Shaping a nanobody against a DUF2147 protein

The starting design is a nanobody that sits with its CDR2 and CDR3 loops against a DUF2147 domain-containing protein from Hyphomicrobiales.

Target: MNRRTSFLLAFPLAAAPGLAEASELAGVWARGDGKARVLVEQCGDDLCATNVWVRPGTRNERVGDTLVMDVDPVGPSRYEGRARDVRRGLTYSMEISLDGAAMETRGCILGKLICRSANWTSLN

Starting nanobody: QVQLQESGGGLVQPGGSLRLSCAASGFTISNYIVSWVRQAPGEGREWVSVIIPALDFIYYVDSVKGRFTIARDNVKNTLYLLMDSLKSDDTAVYYCAKATITPDWKTRTYWGQGTQVTVSS

This is the structural model for those sequences.
């Protein structure tokens, strides 16, 4: 162990790009429109946002709907990448910002032709 | 295999109307992002209108709002663009398009052959 300690310390953090280590996105989040709550957790090399509750009467969403996110940090508490809506076959560009217990997400399709933003509050 | 065939283009005077049709095969039109895209001579492609069924949402580019209507006939598996109050600036080849996800997480767009719309006096 002593023979390699300085070698390993030089590289480990430089190679730690994944959201799995940065886990500030993980947990249960309530969407600001009151219509959904999602669990964000690691799934393979990605993050999955899964609807764990949907307000009764909400159209076009179901419990179990999953968004598979491949996002990277691009600054302090800021993430960018892609997300895939498994059931609907949609792919989004994704931007995520955190400020304490608040999260803002912006998803776009067809490049940035059509964009939607949402605000979220942590329930942890 | 995905196929899209446009029809209904033609020559029309300013202020006139046209209905474009896009017959789809190889997929169920109600389940996917479908759109009309136009390309004028010497210009890039412009998304005119898009249906996103999963979001219950319809997009129109600002220049056609209030004049164009996108619609589907799910029984005939056909997409329509109803164009009213046509202007010379609407002259273009109009394409029907379908978007899907590839295994590498990218969106792939399938295109028809296009139908020419010409608006001139």
């Amino acid at each position: 162990m002593n023979r390699r300690t300085s070698f390993l310390l030089a590289f480990p953090l430089a190679a730690a790009p994944g959201l799995a280590e940065a886990s500030e996105l993980a947990g249960v989040w309530a969407r600001g429109d009151g219509k959904a709550r999602v669990l964000v957790e690691q799934c393979g090399d990605d993050l999955c946002a899964t609807n764990v509750w949907v307000r009764p009467g909400t159209r076009n969403e179901r419990v179990g709907d999953t968004l598979v996110m491949d996002v990277d940090p691009v600054g302090p508490s800021r993430y960018e990448g892609r997300a895939r809506d498994v059931r609907r076959g949609l792919t989004y560009s994704m931007e995520i910002s955190l400020d304490g217990a608040a999260m803002e997400t912006r998803g776009c399709i067809l490049g940035k032709l059509i964009c939607r933003s949402a605000n979220w509050t942590s329930l942890n | 295999q995905v196929q899209l065939q446009e029809s209904g283009g033609g020559l029309v005077q300013p202020g006139g109307s046209l209905r474009l049709s896009c017959a789809a095969s190889g997929f169920t039109i109600s389940n996917y992002i479908v759109s009309w895209v136009r390309q004028a001579p010497g210009e890039g492609r412009e998304w005119v209108s898009v249906i996103i069924p999963a979001l219950d949402f319809i997009y129109y580019v600002d220049s056609v709002k209030g004049r164009f209507t996108i619609a589907r006939d799910n029984v005939k598996n056909t997409l329509y663009l109803l164009m009213d109050s046509l202007k010379s600036d609407d002259t273009a080849v109009y394409y029907c398009a379908k978007a899907t996800i590839t295994p590498d997480w990218k969106t792939r767009t399938y295109w028809g052959q296009g139908t020419q719309v010409t608006v001139s006096s």

Numbering is sequential along each chain and follows no antibody scheme. The binder's W47, V50, I52, F57 and Y59 cover a hydrophobic patch formed by target I109, L110, L113 and I114. In CDR3, I101 rests on target L90 and W105 lies along target R82, A83 and R84. All structures and binding effects here are computed, not measured, and may be mistaken.

Binder L55 in CDR2 grazes target L90 and Y92, while T107 in CDR3 grazes target T91. May I ask whether L55→M with T107→N is bad news for binding?

Prediction: Yes, it's bad news. The variant has no reliable pose, so contacts cannot explain the loss.

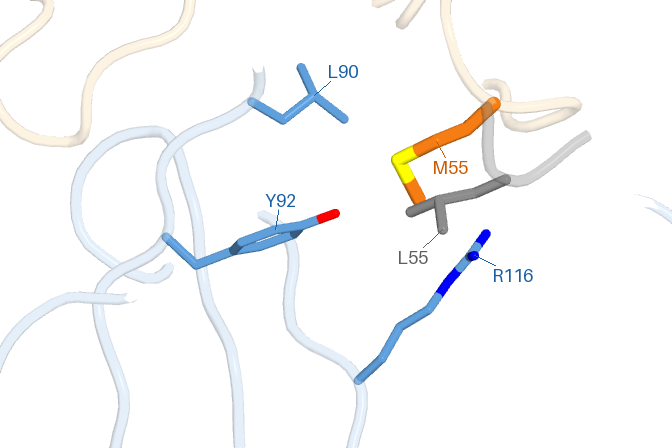
L55→M is shown near target L90, Y92 and R116, with the old side chain gray, the new one orange and target residues blue. These views use one predicted model apiece and draw its polar contacts as dashes; a bond that most other predictions lack is treated as absent in the text.

Binder Y59 in CDR2 lies against target L113 and I114. What does Y59→R do to affinity?

Prediction: Lowers it. Where the arginine ends up is uncertain, but a charged side chain probably suits these two hydrophobic residues less than an aromatic ring does.

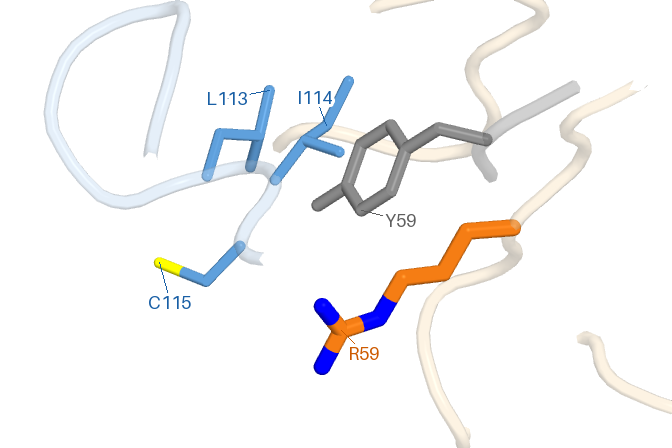
Y59→R is shown with target L113, I114 and C115.

In CDR2, I52 contacts target L90, I109 and I114, and A54 has a backbone hydrogen bond with target R88. K106 in CDR3 just reaches target R82. Does the variant with I52→Y, A54→N and K106→W improve binding?

Prediction: No, it is a regression, and the start remains the running best. No dependable pose emerges. Tyrosine may crowd the patch, though any of the three mutations could be responsible.

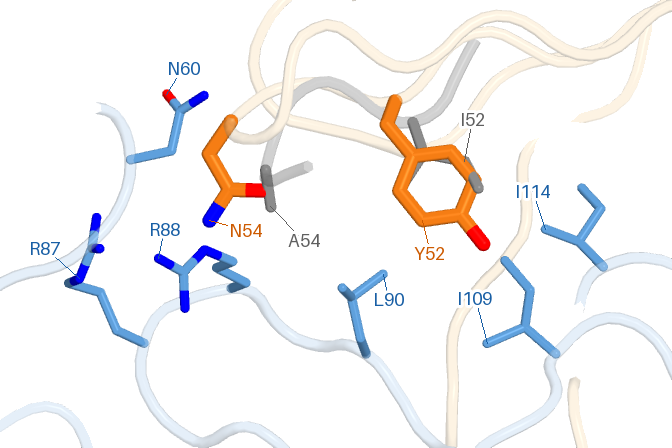
I52→Y and A54→N are laid onto the earlier pose, near target R88, L90, I109 and I114.

Binder I101 rests against target R84, G89 and L90. Is I101→D bad news for binding?

Prediction: No, it's good news, and this variant becomes the running best. D101 still contacts target L90, and its backbone hydrogen-bonds to that of target T91. Binder P103 gains target R82, W105 trades target A83 and R84 for L110, and I33 loses its packing on target L90. The benefit may come from a resettled CDR3 more than from the charge.

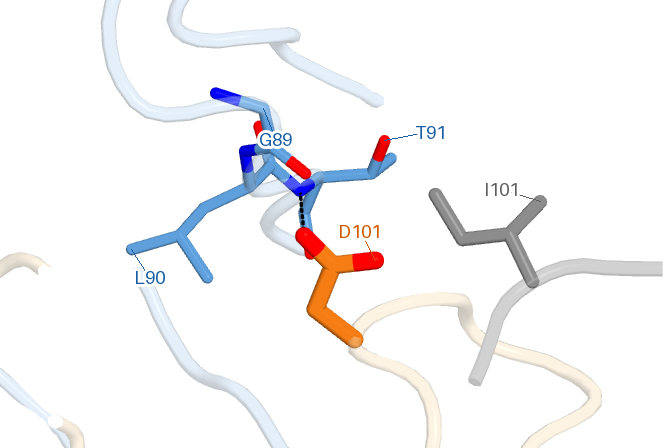
I101→D is shown with target G89, L90 and T91, the old binder laid onto the new pose.

Binder L55 now sits against target L90. What does L55→V do to affinity?

Prediction: Lowers it. Valine makes no lasting target contact, probably because it is too short. Binder F57 picks up target R116, but P103 lets go of target R82.

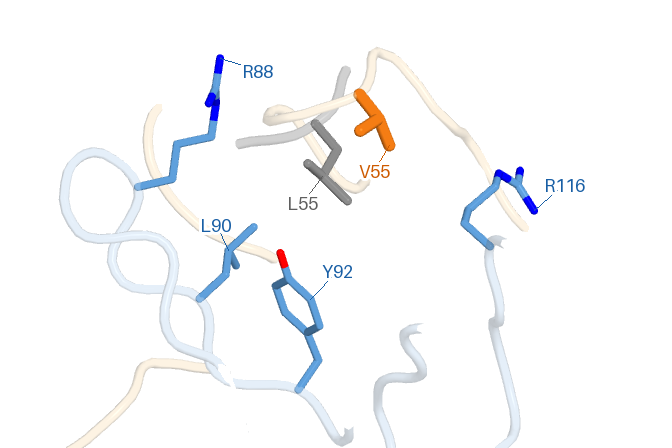
L55→V is shown with target R88, L90, Y92 and R116.

Binder I52 nestles against target I109 and I114. Does the I52→L variant represent an improvement?

Prediction: No, a large regression, with no trustworthy pose. Leucine matches isoleucine in size and greasiness, which suggests that this spot depends on where the side chain branches.

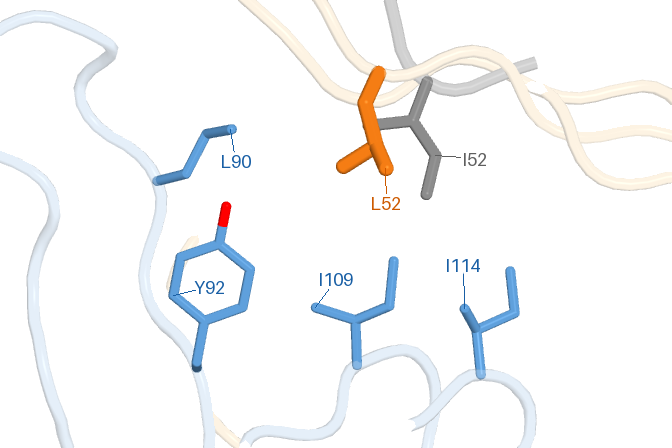
I52→L is shown with target L90, Y92, I109 and I114.

Binder V50 in CDR2 touches target L110 and I114. Would V50→I be bad news for binding?

Prediction: Yes, it would. Isoleucine keeps both contacts and adds target L113, but binder Y59 loses that same residue and D101 loses its backbone bond to target T91. The extra methyl group seems to disturb an already snug fit.

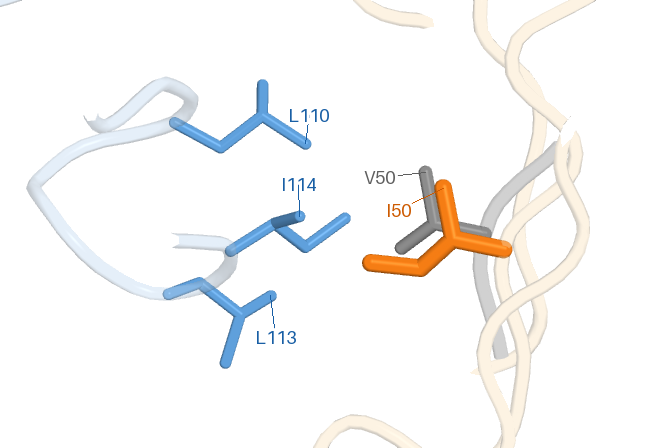
V50→I is shown with target L110, L113 and I114.

Binder I33 in CDR1 skims target I109 and L110, F57 leans on target I114, and T102 in CDR3 skims target T91. What do I33→M, F57→P and T102→V together do to affinity?

Prediction: They lower it, leaving the pose uncertain. Proline removes an aromatic ring and constrains the backbone, so it is a plausible culprit, but its effect is not isolated.

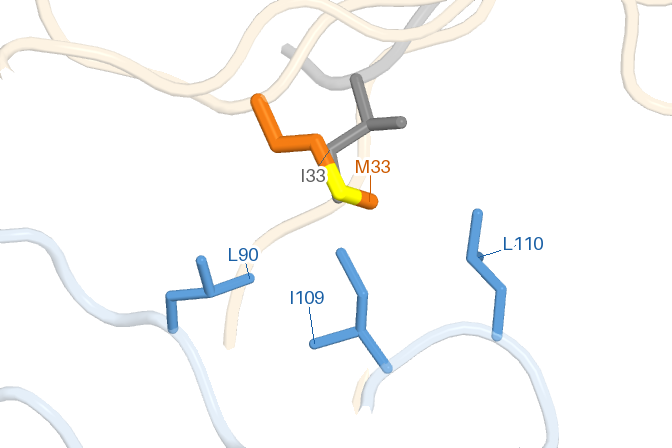
I33→M is shown with target L90, I109 and L110.

In CDR3, A99 only brushes target L110, while W105 lies against target L110 and G111. Does combining A99→V and W105→G improve binding?

Prediction: Yes, an improvement, and both mutations join the running best. The pose shifts, with V99 pressing on target L110 and G105 lightly touching target R82 and T91. Binder D101 loses its backbone-to-backbone bond with target T91, and P103 its packing on target R82. Valine may take over the tryptophan's hydrophobic job with less bulk, though neither mutation can be credited alone.

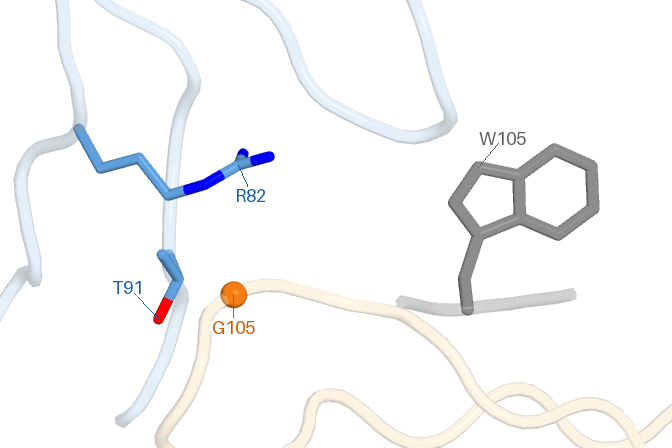
W105→G is shown with target R82 and T91, the old binder laid onto the new pose.

Binder F57 and Y59 both contact target I114, and Y59 also covers target L113. Is F57→W with Y59→F bad news for binding?

Prediction: Yes, very bad news, and no convincing pose remains. Both positions stay aromatic, so ring size at 57 or the hydroxyl at 59 may matter.

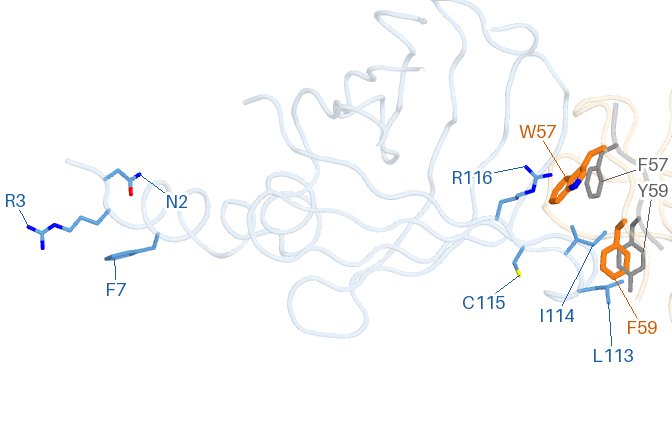
F57→W and Y59→F are shown with target residues including L113, I114 and R116.

Binder I33 brushes target L90, L55 rests against it, and G105 skims target R82 and T91. What do I33→V, L55→I and G105→Q do to affinity?

Prediction: They lower it sharply. In a shifted pose, I55 meets target R116 instead of L90, while V33 and Q105 make only glancing contacts. Binder D56 gains a salt bridge to target R59, which apparently cannot compensate. Lost cover over target L90 is one possible cause.

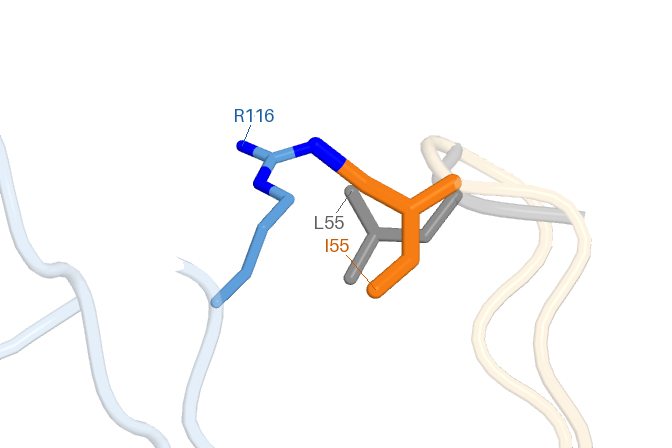
L55→I is shown with target R116, the old binder laid onto the new pose.

The running best still has I33 grazing target L90 and G105 grazing target R82 and T91. Is the variant with I33→R and G105→D an improvement?

Prediction: No, a severe regression. Its placement is unresolved, but either new charge could be costly if partly buried without a partner.

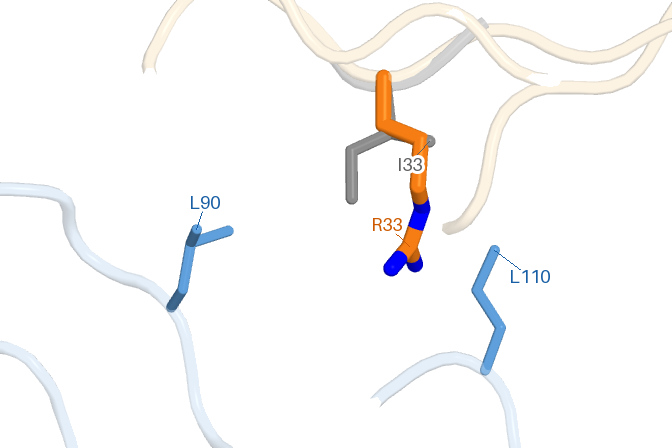
I33→R is laid onto the earlier pose, near target L90 and L110.

Binder L55 contacts target L90 and F57 contacts target I114, whereas D104 in CDR3 has no steady partner. May I ask whether L55→E, F57→A and D104→E together are bad news for binding?

Prediction: Yes, very bad news. There is no reliable pose, and giving up two hydrophobic side chains at once is the likeliest reason for the loss.

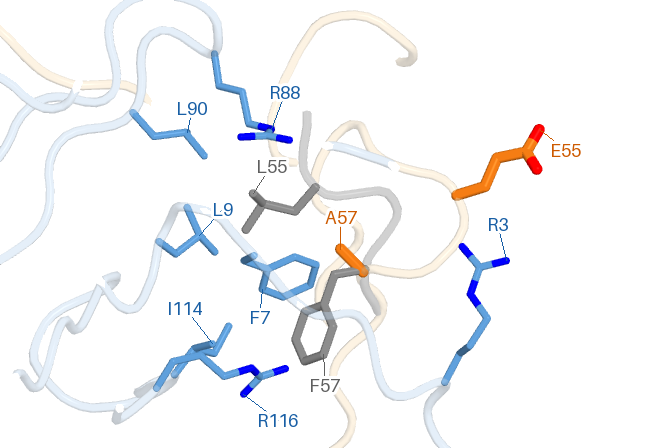
L55→E and F57→A are laid onto the earlier pose, near target R88, L90, I114 and R116.

Binder A54 touches target R88 and L90, with a backbone hydrogen bond to the former. D101 hydrogen-bonds to the backbone of target T91, and D104 remains unpartnered. What do A54→Q, D101→I and D104→G do to affinity?

Prediction: They raise it, and all three are carried forward. Q54 keeps the bond to target R88 and the contact with L90. I101 covers target I109 and L110, while V99 loses its hold on the latter. G104 brushes target R82 and T91, and P103 gains a backbone hydrogen bond to target T91. Isoleucine thus returns to 101 with different partners than at the start, suggesting that the best residue there depends on the surrounding loop.

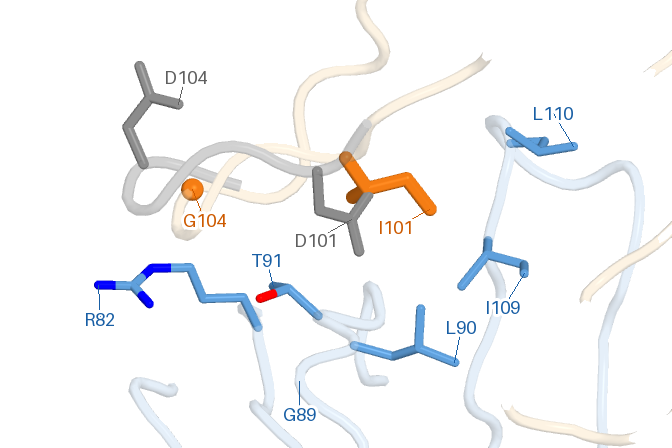
D101→I and D104→G are shown with target residues including R82, T91, I109 and L110.

Binder L55 still leans on target L90, and G104 lies lightly against target R82 and T91. Does L55→Q with G104→D represent an improvement?

Prediction: No, a large regression, without a dependable pose. Polar glutamine may be a poor partner for target L90, and aspartate may restrict the CDR3 turn, but the two effects cannot be separated.

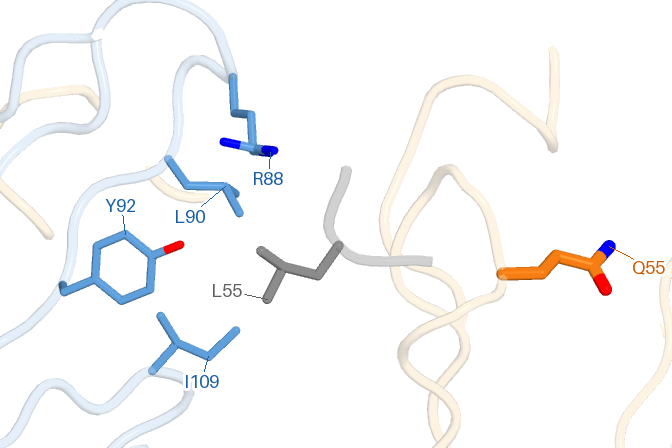
L55→Q is laid onto the earlier pose, near target R88, L90, Y92 and I109.

The overall best design differs from the start by A54→Q, A99→V, D104→G and W105→G. It is predicted to bind far better, with moderate confidence in the modelled interface.

Final nanobody: QVQLQESGGGLVQPGGSLRLSCAASGFTISNYIVSWVRQAPGEGREWVSVIIPQLDFIYYVDSVKGRFTIARDNVKNTLYLLMDSLKSDDTAVYYCAKVTITPGGKTRTYWGQGTQVTVSS

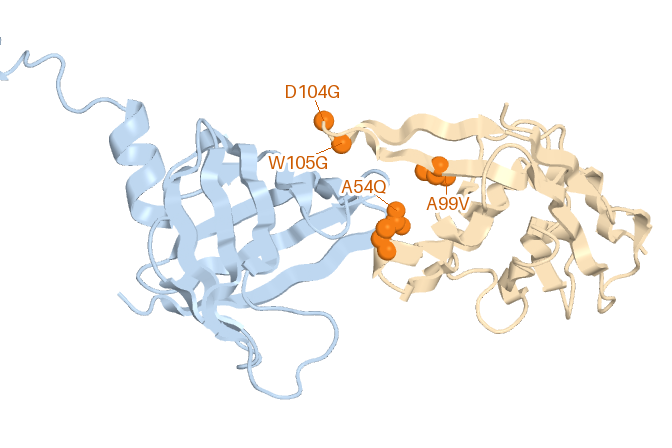
The whole final complex is shown with the target pale blue, the binder pale orange and side chains that differ from the start as orange spheres.

The predictions favor a closely fitted hydrophobic surface over target L90, I109, L110, L113 and I114. On the binder, that means aromatic W47, F57 and Y59, beta-branched V50 and I52, and a leucine at 55 to reach target L90. In CDR3 they favor V99 and I101 together with glycines at 104 and 105. Backbone hydrogen bonds complete the interface, linking binder Q54 to target R88 and binder P103 to target R82 and T91.

They disfavor arginine at 59, and combinations that put polar residues at 55 or remove the ring at 57. Even conservative swaps at 50, 52 and 55 are predicted to weaken binding, so this target appears to ask for the shape of each side chain as well as its hydrophobicity.